The surface we are looking at belongs to the N-terminal domain of a MutS-like DNA mismatch repair protein from a Phycisphaerales bacterium. It is a patchwork of strands, loops and stretches of helix, and a 94-residue minibinder covers it with its second and third helices.

Here is the target: MSNQVESVVDRLEALKREQGGAVLLFRLGDFYESFGTDALVVSQVCHVGRCSRPRVGWLAGIPYHRLDESVRRLQQAGYRVAVCQQETNEAGERVERWKSY

And here is the starting binder: HSEEERERFEREMDAIEEILDALEELFDSADDDDPNAYESLEAMWAAIFAMHMVLVEAADEGFSHDARFRRVRRRVFELSDSLYDRLEEVARRQ

Structure prediction before any mutation:
Amino acid sequence: MSNQVESVVDRLEALKREQGGAVLLFRLGDFYESFGTDALVVSQVCHVGRCSRPRVGWLAGIPYHRLDESVRRLQQAGYRVAVCQQETNEAGERVERWKSY
Amino acid sequence: HSEEERERFEREMDAIEEILDALEELFDSADDDDPNAYESLEAMWAAIFAMHMVLVEAADEGFSHDARFRRVRRRVFELSDSLYDRLEEVARRQ
């Protein structure tokens, strides 16, 4: 019987379902990152390059100052976008916050 | 940070700066009228994302407030932002 931990791919698919099938962007440092098939869409629509990483698959990132422009392009191409970034809640704890566009 | 952690961090920043120097030269020498310009410039993203991930890991290891870290991160970001604009311009011409 397998004791494997849920894969990154399985987690990403669950998050996409929670966000209604939206293209997911994750704030990581100075970039909003996309993964898997979202990375292919972001690369094609927003004119950023992509690369492949072991265990993660495709990766593409948008410089953080370009978020509004990139979201508009994705929306014009027919995609909904959901953005995840860390914030500090009222209790001083780091939590992930989602914003739908 | 231990001496070993500091030495590793410094080697990583050295490596990133060498890559940045090479990428900036490539960026500055690229010819927008070359029919392969878009593909050549787009290929820089792989190196940019690799450097970005090293910086993310260094921040997770507690180097986020280091002065060199912040300078190197700024260089990587500025190159990426310039590349974004350049690729849009090249795509418009072709």

Every structure and binding effect we discuss is computed, not measured. Each step makes one or more substitutions in the template, meaning the best design so far. The substituted residues always belong to the binder.

## Step 1: Position 84

We begin on helix 3, with aspartate in place of Tyr84. The tyrosine rests against the target's Val48, Pro63 and Arg66 and hydrogen-bonds to its Ser70. The variant is predicted to bind worse. It cannot be placed reliably on the target, but a short, charged side chain is probably a poor cover for valine and proline.

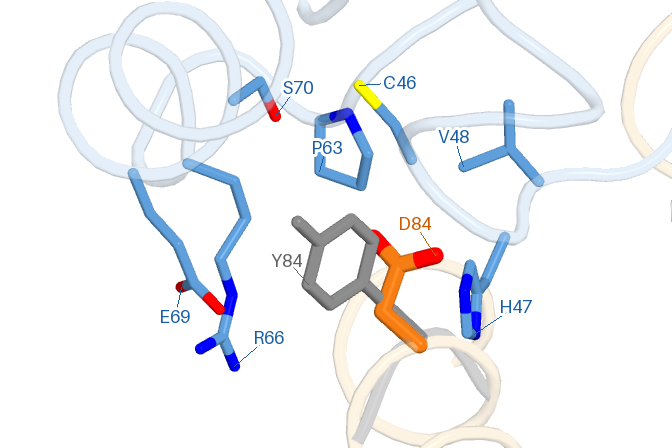
Aspartate (orange) in place of Tyr84 (gray), laid onto the template's pose, with target residues including Val48, Pro63 and Arg66 in blue. In every panel, a dashed line is a polar contact in that particular model; only those that persist from model to model count as bonds in the text.

## Step 2: Positions 81, 84 and 87

Now take leucine in place of Asp81, tryptophan in place of Tyr84 and tyrosine in place of Leu87. Asp81 forms a salt bridge with target Arg66, Tyr84 covers the patch we just met, and Leu87 grazes target His47. Predicted affinity is about the same, so the template stays.

Leu81 meets target Pro63, Tyr87 leans on target His47, and Trp84 extends to target Ile62 and Glu69. Added contacts may offset the lost salt bridge and hydrogen bond, though we cannot separate the three effects.

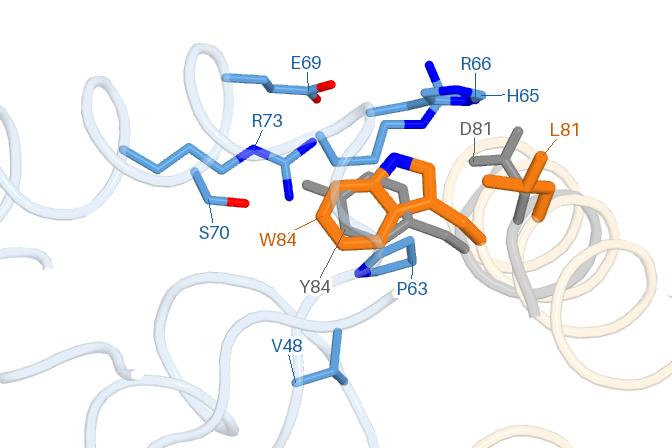
Tryptophan in place of Tyr84 and leucine in place of Asp81, near target Val48, Pro63 and Arg66.

## Step 3: Position 80

Next comes asparagine in place of Ser80, which sits against target Phe31. This is a predicted loss. No dependable structure of the complex emerges, so we can only suspect that there is little room beside that ring for anything larger than serine.

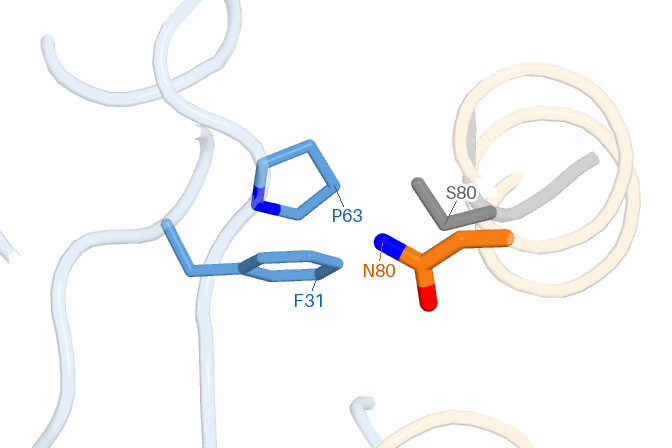
Asparagine in place of Ser80, beside target Phe31 and Pro63.

## Step 4: Position 52

On helix 2, we have methionine in place of His52. The histidine touches the target's Leu28 and Phe31, and hydrogen-bonds to its Glu33 and the Leu28 backbone. Predicted affinity is lower, and the binder's placement becomes uncertain. Methionine offers neither the ring nor its hydrogen-bonding nitrogens, and both may matter.

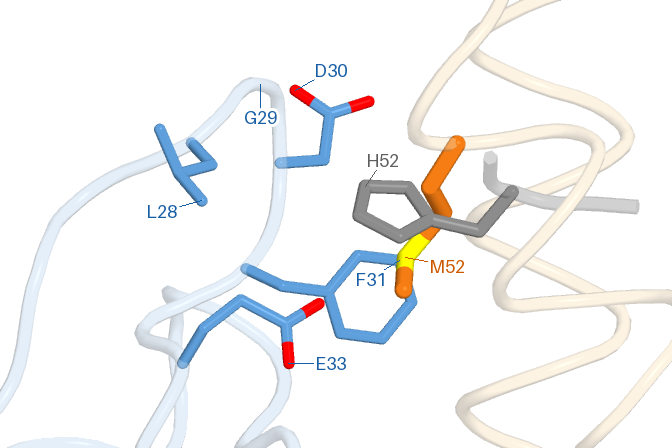
Methionine in place of His52, with target Leu28, Phe31 and Glu33.

## Step 5: Position 84

What about arginine in place of Tyr84, the ring lying on target Val48, Pro63 and Arg66? This is expected to reduce affinity. We get no trustworthy new contacts, but arginine removes the aromatic ring and would bring positive charge near the target's Arg66 and Arg73, both plausible costs.

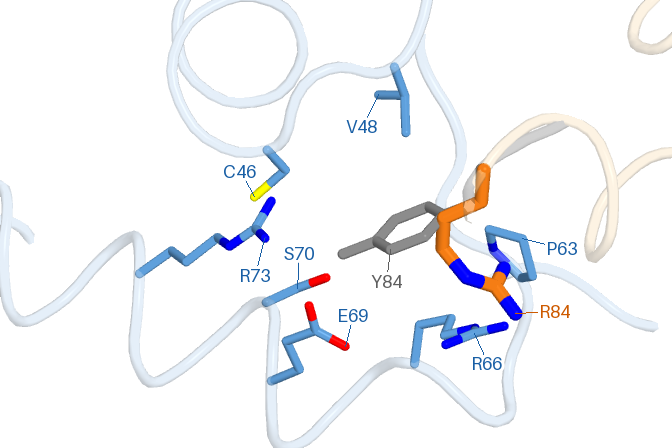
Arginine in place of Tyr84, laid onto the template's pose, near target Val48, Pro63, Arg66 and Arg73.

## Step 6: Positions 52, 53 and 84

This step combines methionine in place of His52, tyrosine in place of Met53 and aspartate in place of Tyr84. Met53 only brushes target Arg53, while His52 bonds to target Leu28 and Glu33, and Tyr84 to target Ser70. The combination is predicted to bind worse, with no clear bound arrangement. Two of these substitutions were unfavorable alone, so we learn little about the new tyrosine.

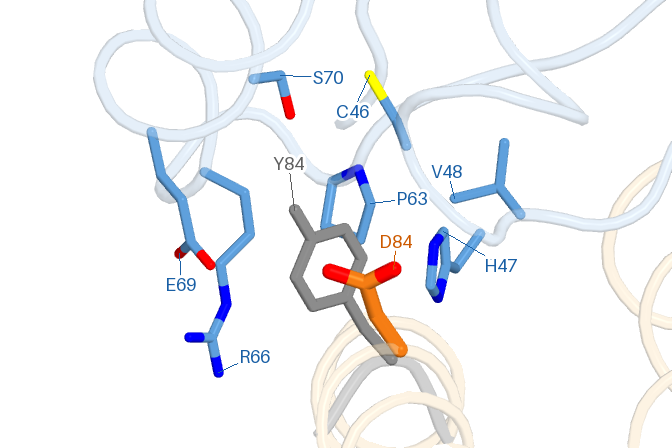
Aspartate in place of Tyr84, with this variant laid onto the template's pose, near target Val48, Pro63 and Ser70.

## Step 7: Position 77

Consider alanine in place of Phe77, whose ring contacts the target's Asp30, Pro63, Tyr64 and His65. The result is a predicted loss. The complex is too uncertain to inspect, but a methyl group presumably cannot bridge two target loops as the ring does.

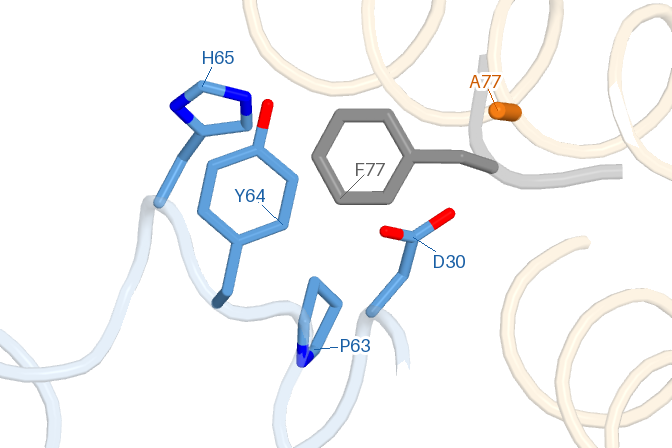
Alanine in place of Phe77, facing target Asp30, Pro63, Tyr64 and His65.

## Step 8: Position 80

We return to the serine touching target Phe31, with tryptophan in place of Ser80. Predicted affinity is lower, and the binder finds no convincing position. Aromatic rings can stack well, but only given space. Taken with the asparagine result, this suggests a tight spot.

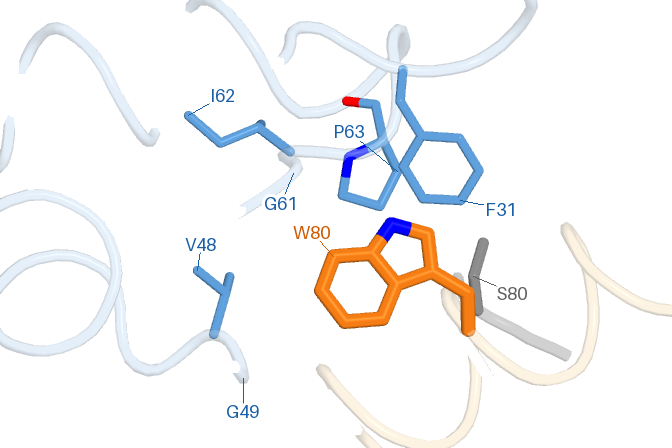
Tryptophan in place of Ser80, among target Phe31, Val48, Ile62 and Pro63.

## Step 9: Position 45

Here is leucine in place of Trp45, which lies over Val48 and Gly49 in a target loop. This design is predicted to bind worse. Its contacts cannot be read reliably, but being hydrophobic is apparently not enough, and the loop may need a broad, flat partner.

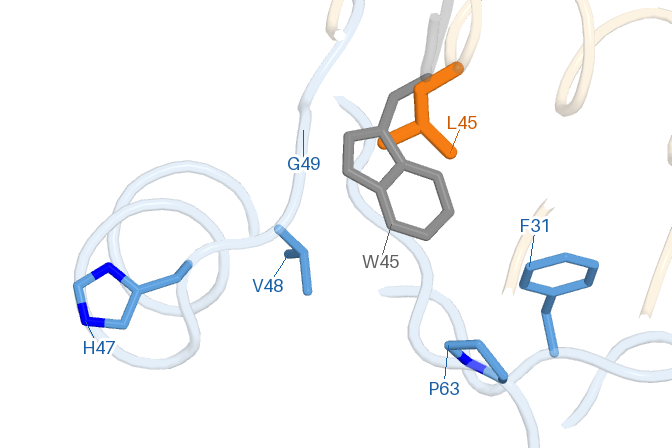
Leucine in place of Trp45, near target Phe31, Val48 and Gly49.

## Step 10: Positions 42, 53 and 81

Three substitutions arrive together: glutamine in place of Glu42, leucine in place of Met53 and glutamate in place of Asp81. Glu42 rests on target Gly49, Met53 skims target Arg53, and Asp81 pairs with target Arg66. We see a large predicted gain, and all three enter the template.

Gln42 keeps its contact and adds a hydrogen bond to the backbone of target His47. The longer Glu81 hydrogen-bonds to target His65, while Leu53 makes only glancing contacts. Elsewhere, binder Tyr38 engages target His47, and binder Trp45 reaches target Phe31. An amide can donate a hydrogen bond where a carboxylate cannot, which may help at position 42, but no single substitution can claim the credit.

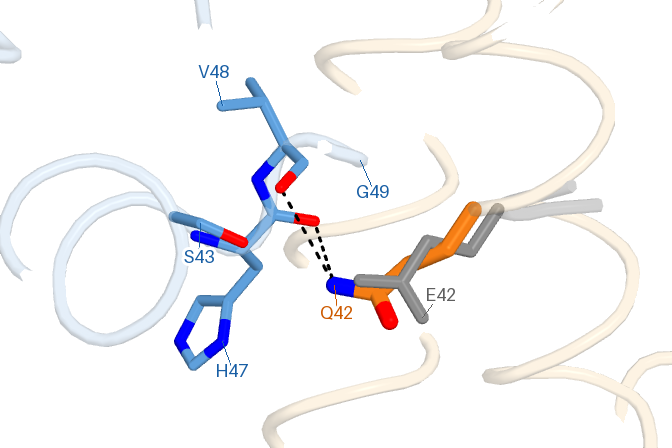
Glutamine in place of Glu42, beside target His47, Val48 and Gly49.

## Step 11: Position 73

Now put glutamate in place of the binder's Arg73, which forms a salt bridge with target Asp30. Predicted affinity is far lower. Two negative charges now sit close together, and their repulsion is the likely cause. Farther away, binder Gln42 loses its hydrogen bond, and binder Phe49 parts from target Cys51.

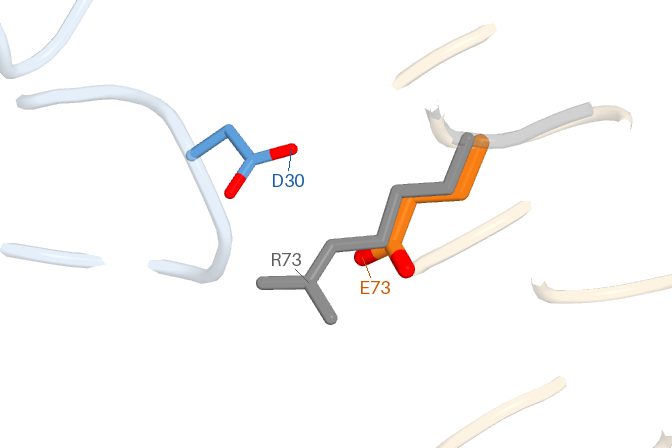
Glutamate in place of binder Arg73, opposite target Asp30.

## Step 12: Position 81

This time it is isoleucine in place of Glu81, the hydrogen-bond partner of target His65. The substitution is expected to reduce affinity. Isoleucine still touches the histidine but cannot bond to it, suggesting that nonpolar contact does not make up for the polar interaction.

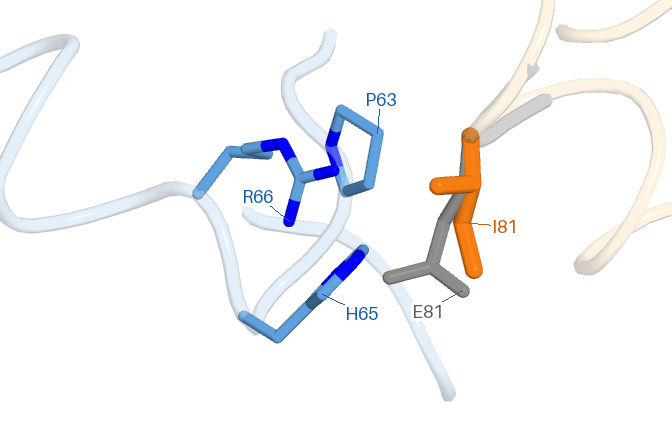
Isoleucine in place of Glu81, with target Pro63, His65 and Arg66.

## Step 13: Position 84

Tryptophan in place of Tyr84 now appears on its own. In this template, the tyrosine contacts the target's Val48, Ile62, Pro63, Arg66 and Arg73, and hydrogen-bonds to its Ser70 and Arg73. The variant is predicted to bind better and becomes the template.

Trp84 keeps the hydrophobic patch covered and trades the old hydrogen bonds for one to target Glu69. Its larger ring system, which carries an NH donor, probably suits this partly greasy, partly acidic site. Notice that the same substitution brought no net benefit in step 2, where its companions or the earlier template may have masked it.

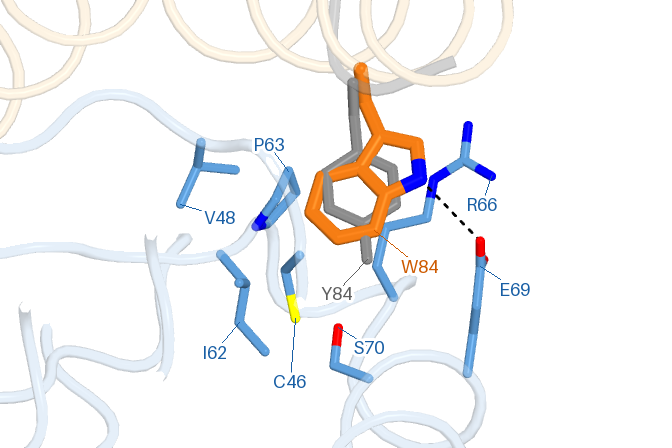
Tryptophan in place of Tyr84, against target Val48, Ile62, Pro63, Arg66 and Glu69.

## Step 14: Position 57

Take aspartate in place of Glu57, which lightly touches the target's Met1 and Ser2. This gives a predicted loss. Aspartate makes no lasting contact with the target, and binder Asp60 loses a hydrogen bond to target Gln4. Since the charge is unchanged, reach may be what matters.

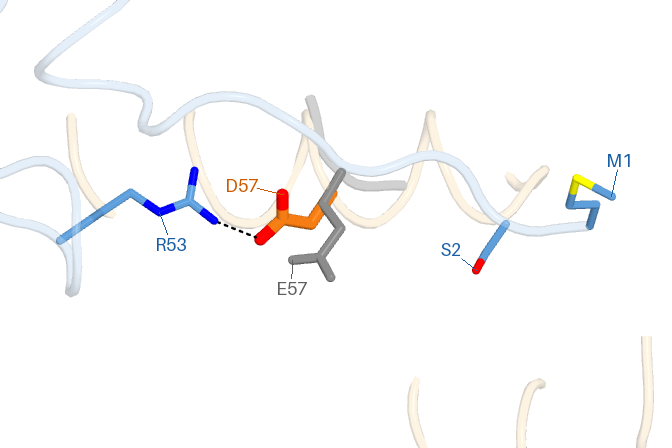
Aspartate in place of Glu57, near target Met1, Ser2 and Arg53.

## Step 15: Position 88

Next is glutamine in place of Glu88, which forms a salt bridge with target Arg73 but also lies near the like charge of target Glu69. Predicted affinity is essentially unchanged, and the template keeps its glutamate. Gln88 hydrogen-bonds to the target's Arg73 and Cys46 backbone. Removing an attraction and a repulsion together may be an even trade.

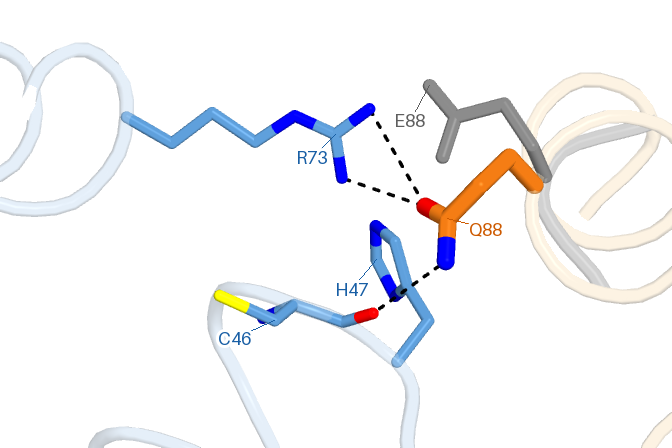
Glutamine in place of Glu88, with target Cys46, His47 and Arg73.

## Step 16: Position 45

Consider tyrosine in place of Trp45, which by now touches the target's Val48, Gly49 and Pro63 and hydrogen-bonds to its Gly61 backbone. This is expected to enhance affinity, and we carry it forward.

Tyr45 gives up the proline but retains the loop contacts and the backbone bond. Binder Ala46 now meets target Gly49 and binder Leu53 meets target Leu59, although binder Val56 leaves target Leu28. Perhaps the smaller ring does the same job while letting helix 2 settle more snugly.

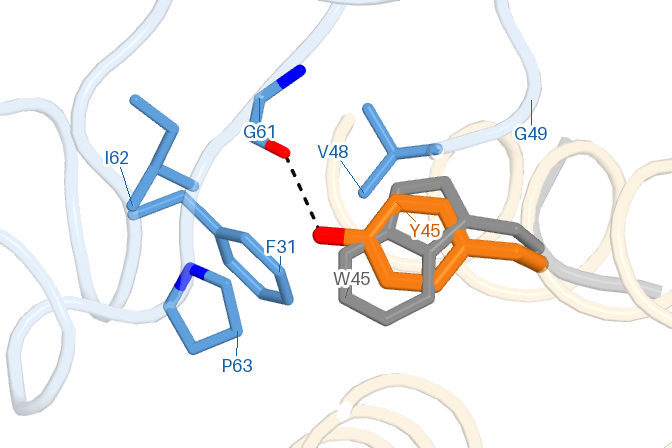
Tyrosine in place of Trp45, beside target Val48, Gly49 and Gly61.

## Step 17: Position 52

Now we have asparagine in place of His52, which touches target Phe31 and bonds to the target's Glu33 and Leu28 backbone. The design is predicted to bind worse. Asparagine preserves all of those interactions, so the local contacts do not explain the result. The cost may lie in rearrangements elsewhere, including the loss of the bond between binder Tyr45 and target Gly61.

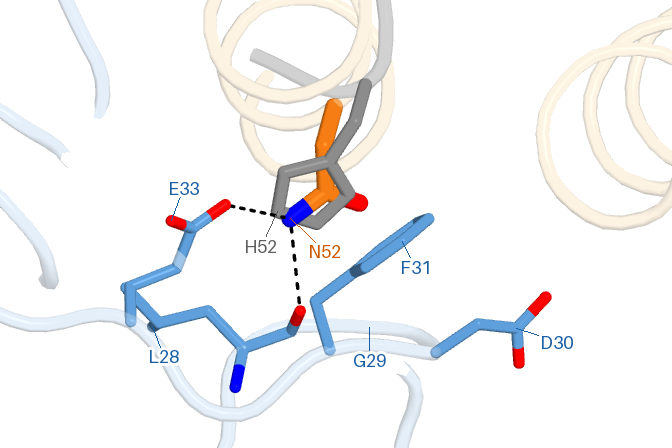
Asparagine in place of His52, with target Leu28, Phe31 and Glu33.

## Step 18: Position 38

What happens with glycine in place of Tyr38, which both leans on target His47 and hydrogen-bonds to it? Predicted affinity is lower. Glycine has no stable contact with the target, and binder residues 53, 57 and 60 also lose interactions. The missing ring and glycine's tendency to loosen helices could both contribute.

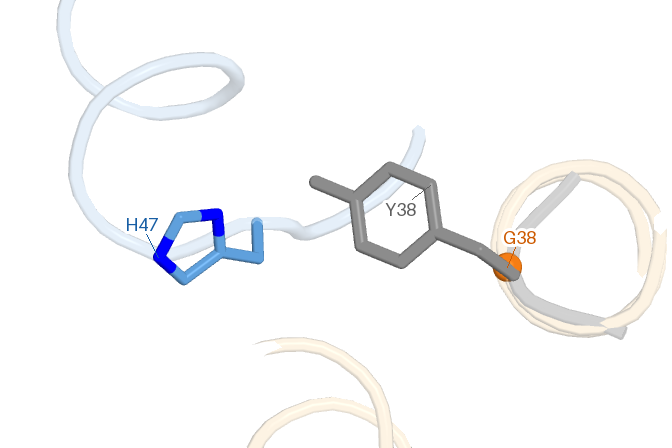
Glycine in place of Tyr38, next to target His47.

## Step 19: Position 45

Here is arginine in place of Tyr45, which covers target Val48 and Gly49 and bonds to the backbone of target Gly61. The predicted loss is large, and the binder can no longer be positioned with confidence. A flexible, charged side chain is probably costly to bury where an aromatic ring has been lying.

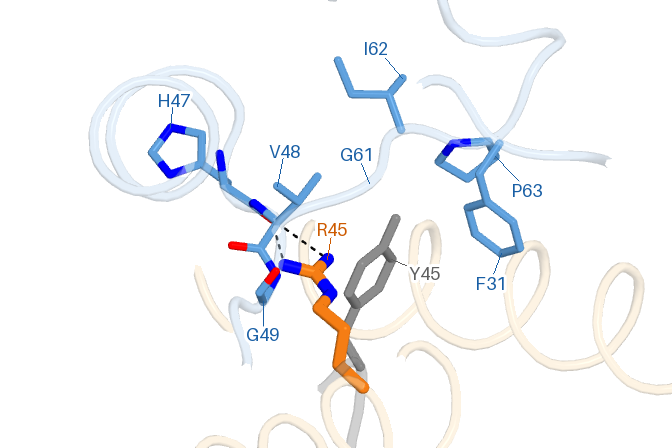
Arginine in place of Tyr45, near target Val48, Gly49, Gly61 and Pro63.

## What this target wants

The best design is the one from step 16, and it is predicted to bind far better than the start. Its new residues are Gln42, Tyr45, Leu53, Glu81 and Trp84.

Here is its sequence: HSEEERERFEREMDAIEEILDALEELFDSADDDDPNAYESLQAMYAAIFAMHLVLVEAADEGFSHDARFRRVRRRVFELSESLWDRLEEVARRQ

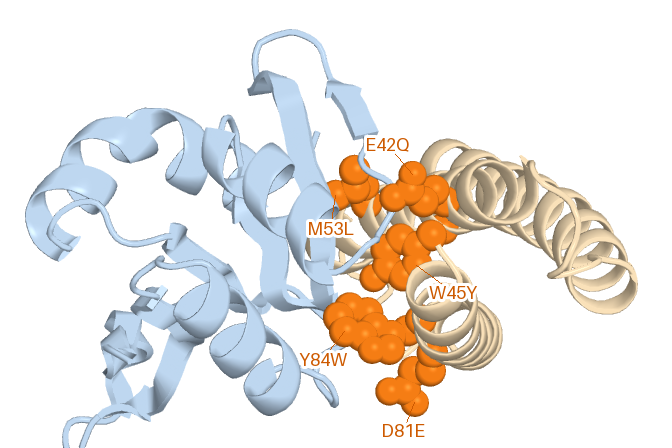
The whole final complex, with the target pale blue, the binder pale orange and the side chains that differ from the start as orange spheres.

The predictions favor an aromatic core on the binder: tyrosine at 45 over target Val48 and Gly49, phenylalanine at 77 by target Pro63 and Tyr64, and tryptophan at 84 reaching target Glu69. Binder Phe49 also lies across the target's strands, though it was never varied. Beside target Phe31, the preferred residues are a small serine at 80 and histidine at 52.

Around that core, the predictions favor matched polar partners. Binder Arg73 pairs with target Asp30, and binder Glu81 with target His65 and Arg66. Tyr38 and Gln42 hold target His47, although the glutamine was never tested alone. Glutamate at 57 reaches the target's N-terminus, while position 88 accepts glutamate or glutamine.

To preserve predicted affinity, avoid trading the core rings for small, aliphatic or charged side chains, enlarging Ser80, replacing His52, shortening residues 38 or 57, or making position 81 nonpolar. Above all, keep negative charge out of binder position 73 and arginine out of position 45.